The target is the phosphocarrier protein HPr from Clostridia.

Target sequence: MVTEKITVLNPSGLHARPASNFVQTTGQFKSTVHFSKGGNIYNGKSILSVLSACVKYKDEIELQINGSDENKALDFISAAIKNGLGEEIKG

Starting binder sequence: SALKKQFLKAMKELKNNPELRRRRLDDVLELFMEMAEDDPDFEEEDIRMLAKLAKLEGKKKKFVKRIKKREKKAGPKARKNLKKAAKVIEKA

This is the structural model for those sequences.
Amino acid sequence: MVTEKITVLNPSGLHARPASNFVQTTGQFKSTVHFSKGGNIYNGKSILSVLSACVKYKDEIELQINGSDENKALDFISAAIKNGLGEEIKG
Amino acid sequence: SALKKQFLKAMKELKNNPELRRRRLDDVLELFMEMAEDDPDFEEEDIRMLAKLAKLEGKKKKFVKRIKKREKKAGPKARKNLKKAAKVIEKA
Repeated sequence: MVTEKITVLNPSGLHARPASNFVQTTGQFKSTVHFSKGGNIYNGKSILSVLSACVKYKDEIELQINGSDENKALDFISAAIKNGLGEEIKG
Repeated sequence: SALKKQFLKAMKELKNNPELRRRRLDDVLELFMEMAEDDPDFEEEDIRMLAKLAKLEGKKKKFVKRIKKREKKAGPKARKNLKKAAKVIEKA
């Protein structure tokens, strides 16, 4: 299992479009992908779970990735989040 | 399209889970409206299912209002899809 803490910098958080791009990204990997926010754990491969997390601008999440491709998954998924999941980020 | 795939998956989950539908149906509408902007190939059957779920949750009028608001900002193709969806939901 590998983990990384990431601050989400999308101006409207993980709303429908970046959430959909996130789930598309996580679905490319065999590893399980979860993330924690506020003491709760969410399934990063489920669009409804991701949306239910209500991740807002500047919220910190912790990625939790476990599987045969976990290192590649962490590198790719964390980069995708840091790049805004198809949106411009706000510093 | 990734949005269409996620939208259809979410619809299937809500169809069989009334509690989840009550809480998350509004998010599924948001996925639909984003999909209308990126993917012009809506099937009417998908719109009818969304309309059915909206009726079950008593959200038809709310959803029609949200769709019409998004129409004003939409490009020509997305606007056509959103107009069709509002009409289908209103009639359900």

Nothing here has been assayed: all structures and effects on binding are a model's predictions.

With the starting binder as the parent sequence, what does L20M+L31K+E34F do in helix 2? It is predicted to be very harmful, and the mutant cannot be placed reliably on HPr. In the parent sequence, L20 rests on target L48, L31 lies against target A16 and I47, and E34 forms a salt bridge with target R17. Putting lysine's charge against nonpolar side chains may be costly, but no single change can be blamed.

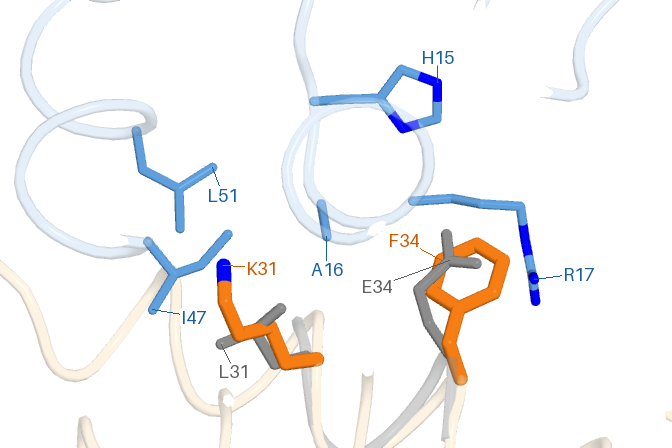
E34F and L31K are overlaid on the parent's pose near target A16, R17 and I47, with old side chains gray, new ones orange and target residues blue. In every panel, a dashed line is a polar contact in that particular model; the text goes by what most predictions agree on, which may be fewer bonds.

What about L20R+D27A+E30V, on the same helix? This mutant is predicted to be harmless but no better, so the parent sequence stays. Binder position 20 lets go of target L48, A27 still meets target L51, and position 30 still only grazes target A16. Binder Q6 trades packing for hydrogen bonds to target S20, which may offset the losses.

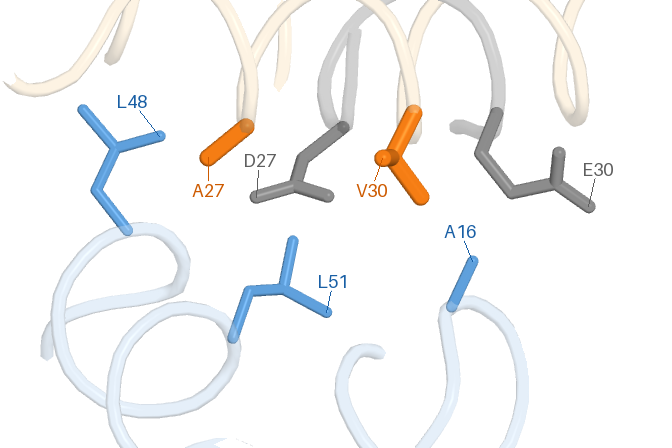
D27A and E30V are shown with target A16, L48 and L51.

How does A10T+E34F fare? It is predicted to destabilize the complex greatly, leaving no trustworthy pose. The changes replace helix 1's A10, which touches target L48, and the glutamate paired with target R17. Both mutants carrying F34 fare badly, so its bulky ring is a suspect, although threonine is also a poor helix former.

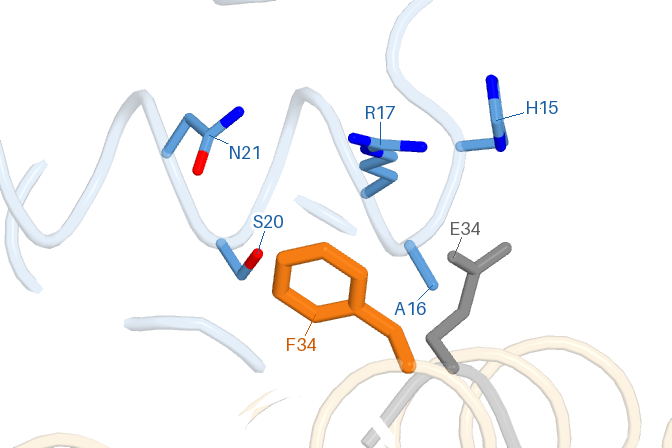
E34F is shown near target A16, R17 and S20.

Suppose two side chains grow, as in A10M+D38W? The predicted effect is neutral, and neither change is kept. M10 retains the contact with target L48, while W38 in helix 2 gives up a salt bridge to target R17 and lies against target N21 and Q24. New packing plausibly compensates for the lost charge pair.

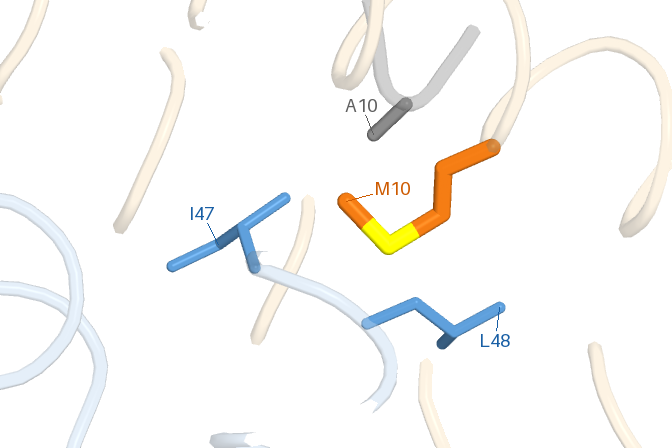
A10M appears beside target I47 and L48.

What follows from reversing a charge with E34R? The change is predicted to be harmful, and no dependable pose emerges. Glutamate complements target R17, whereas arginine would bring like charges together, so repulsion is a likely cause.

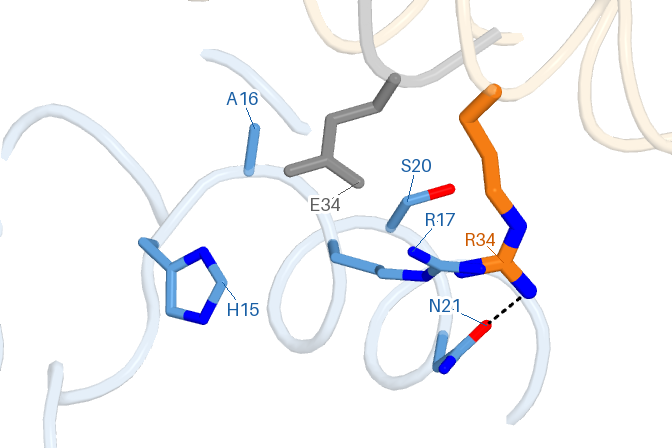
E34R is drawn with target A16, R17 and S20.

And a pair of tryptophans in helix 2, R24W+D38W? Together they are predicted to destabilize the complex, and the binder's placement becomes uncertain. In the parent sequence, R24 hydrogen-bonds to the backbone of target L51 and leans on target S52. Since D38W is tolerated alongside A10M, suspicion falls on the bulk of W24, though it is not tested alone.

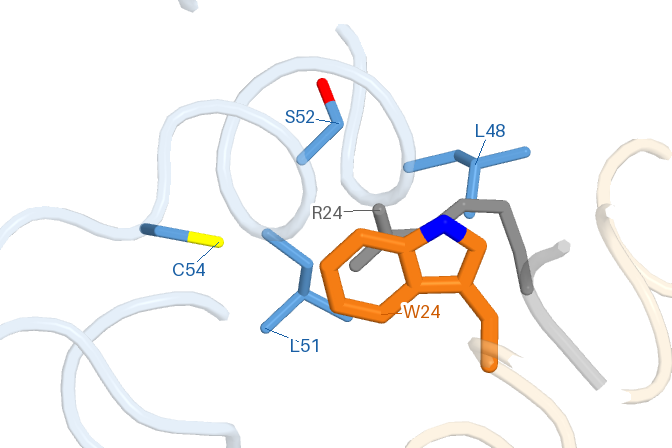
R24W is shown with target L48, L51, S52 and C54.

Does one extra methylene, D38E, matter? It is predicted to be harmless, with no gain to carry forward. Either acid forms the salt bridge with target R17, suggesting that this pairing allows some latitude in reach.

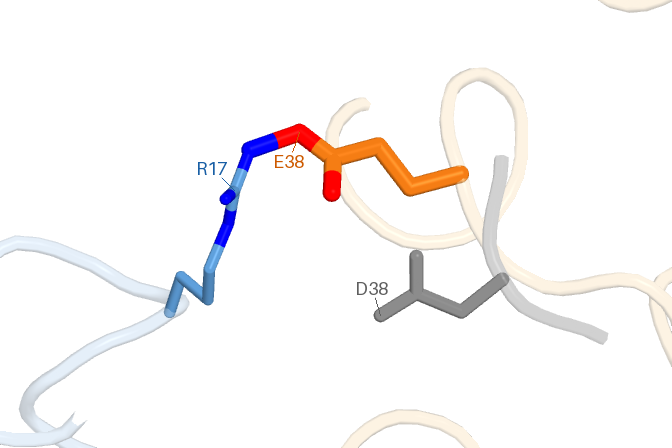
D38E appears next to target R17.

What if helix 2 is trimmed with L31A+E34S+D38G? This is predicted to be harmful, with no convincing pose. The mutant removes the leucine covering target A16 and I47 along with the acids facing target R17. Such short replacements probably cannot span the gap, and glycine may also loosen the helix.

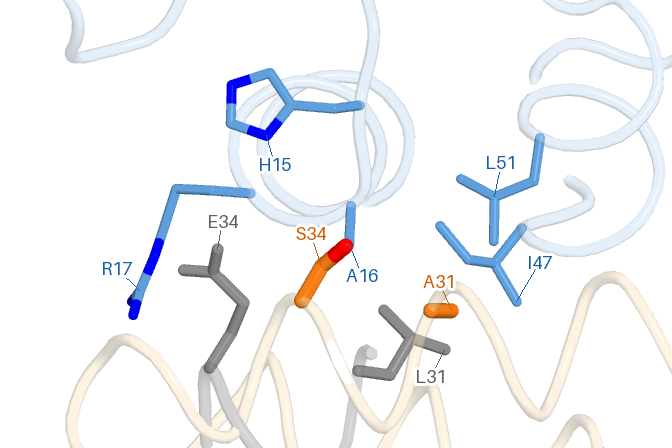
L31A and E34S are drawn near target A16, R17 and I47.

What does E34L do by itself? It is predicted to stabilize the complex greatly, and this mutant becomes the parent sequence. The salt bridge from position 34 gives way to packing against target A16 and R17, while binder Q6 gains hydrogen bonds to target S20 and its backbone. Arginine has a hydrocarbon stem as well as a charged tip, and leucine seems to suit that stem and the neighboring alanine. The phenylalanine mutants hint that shape matters as well as hydrophobicity.

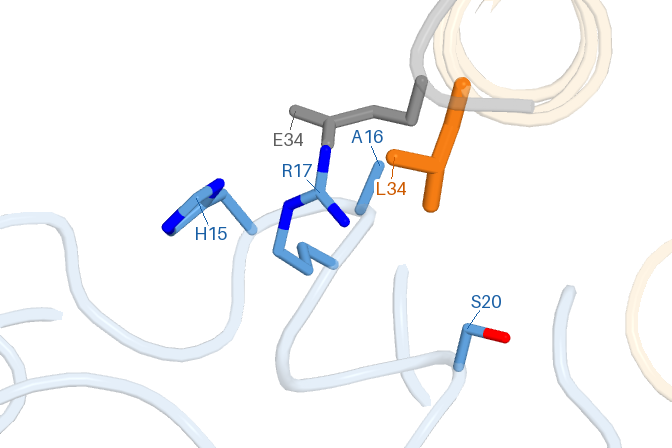
E34L is shown with target H15, A16, R17 and S20.

On that background, how does R24N+D27K behave? The pair is predicted to be helpful and joins the parent sequence. Binder position 24 moves its contact from target S52 to target L48, while K27 keeps aspartate's contact with target L51 and also reaches target S52. Lysine's long chain may cover this uncharged patch better, but the credit belongs to the pair.

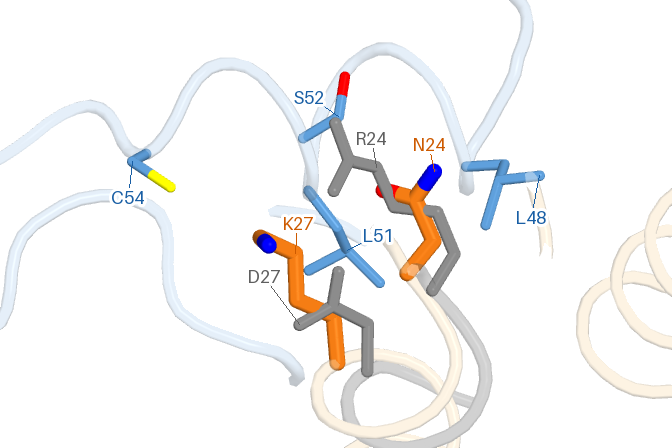
R24N and D27K appear with target L48, L51, S52 and C54.

What happens when L14A shortens a side chain in helix 1? The complex is predicted to be strongly destabilized. L14 sits against target L48, and alanine does not hold that contact. Binder E13 also parts from target L48, and binder K27 from target S52, suggesting that this leucine steadies the surrounding interface.

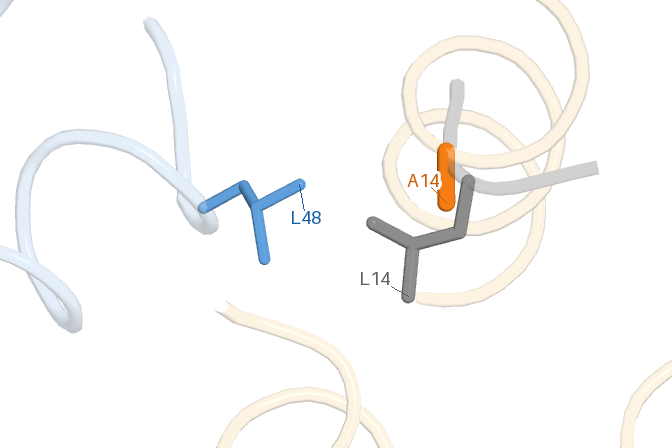
L14A is drawn beside target L48.

And if L34G removes a side chain altogether? That is predicted to be harmful. Where leucine covers target A16 and R17, glycine only brushes the arginine, and binder Q6 loses its hydrogen bonds to target S20. Binder A2 and L3 pick up contacts nearby, apparently too little to replace what leucine provides.

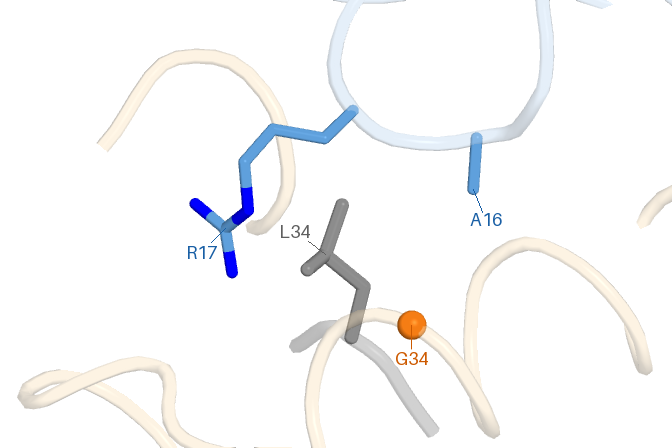
L34G is shown with target A16 and R17.

How do three changes within chemical families, E13D+L14M+L31V, add up? They are predicted to be very harmful. Neither D13 nor M14 keeps its predecessor's hold on target L48, although V31 still meets target I47. The binder shifts, and its Q6 hydrogen-bonds to the backbone of target K45 and I47 instead of target S20. Lost packing at position 14 would echo L14A, but the other changes may contribute.

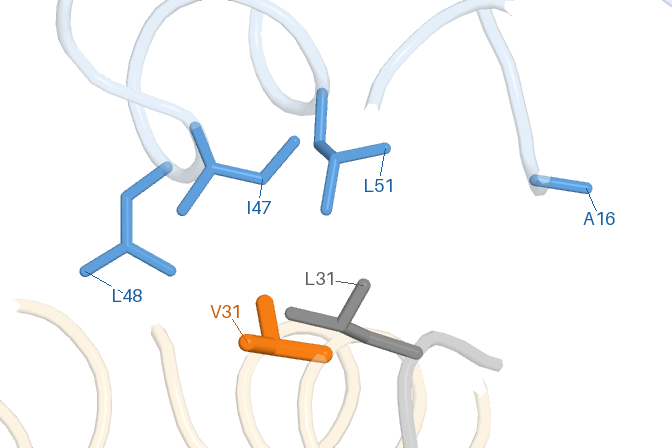
L31V appears with target A16, I47, L48 and L51.

What comes of K9E+L50F+R79K, spread over helices 1, 3 and 5? The combination is predicted to stabilize the complex, and all three changes enter the parent sequence. K9 only skims target K45, and none of the new residues touches HPr consistently, though binder K27 gains a contact with target C54. Replacing a positive charge near that target lysine might help, but the contacts do not really explain the result.

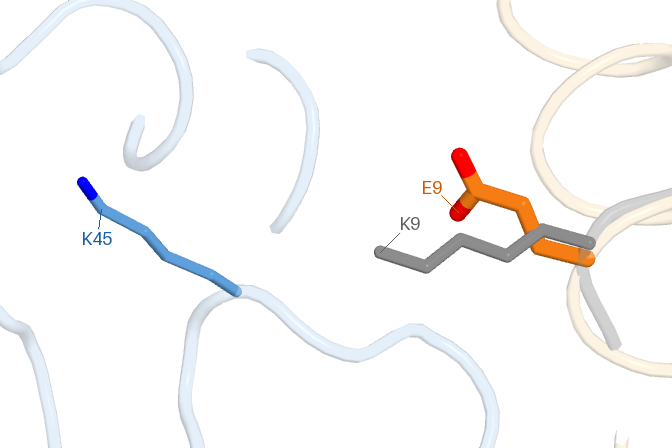
K9E is shown near target K45.

Where does Q6S+E13M+L34Q lead? It is predicted to be harmful and is set aside. In helix 1, S6 keeps touching target I47 but leaves target S20 and V23, bonding instead to the backbone of target K45 and I47. M13 stays on target L48. Q34 retains target R17 and hydrogen-bonds to target S20, but loses target A16. Binder K27 also slips off target S52 and C54, so the new bonds seem not to repay the rearrangement.

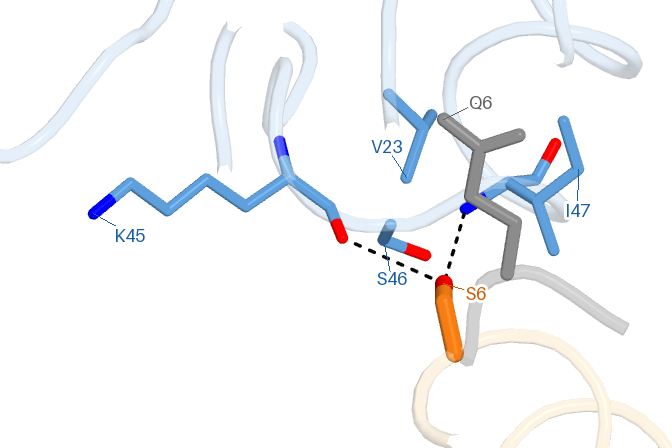
Q6S is shown with target V23, K45, S46 and I47, the old binder overlaid on the new pose.

Does moving a side-chain branch, with L3I in helix 1, make a difference? The change is predicted to be neutral and is not kept. Both isomers only graze target S20, so their shape probably matters little.

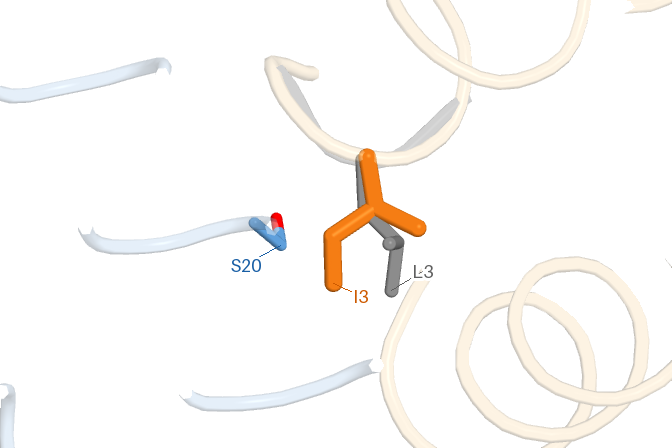
L3I appears beside target S20.

The best design overall carries K9E+R24N+D27K+E34L+L50F+R79K. It is predicted to form a far more stable complex than the starting binder, and its interface is modelled with confidence.

Final sequence: SALKKQFLEAMKELKNNPELRRRNLDKVLELFMLMAEDDPDFEEEDIRMFAKLAKLEGKKKKFVKRIKKREKKAGPKAKKNLKKAAKVIEKA

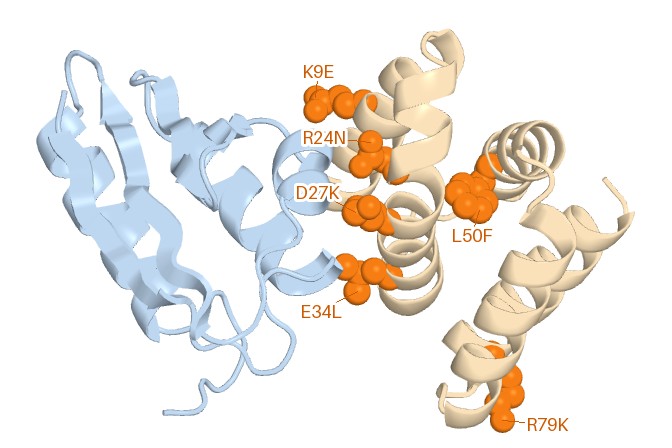
The whole final complex shows the target in pale blue and the binder in pale orange, with side chains that differ from the start as orange spheres.

What, then, does HPr want from a binder? The predictions favor close packing around target L48, supplied by binder E13, L14, L20 and N24. Leucine at 14 has the clearest support, while position 20 appears more forgiving. Alongside, they favor asparagine at 24 paired with lysine at 27, whose long chain lies across target L51, S52 and C54.

At target A16 and R17, the predictions favor a medium-sized aliphatic residue, leucine, at binder position 34. Either acid at binder position 38 supplies a salt bridge, though that bridge seems replaceable. Binder Q6 combines hydrogen bonds to target S20 with packing on target V23 and I47, and binder A2 rests on target Q24.

The predictions disfavor alanine at binder position 14 and arginine or glycine at 34. With less certainty, because these changes come only in combinations, they also argue against phenylalanine or glutamine at 34, tryptophan at 24, serine at 6, and a charged or smaller residue in place of L31.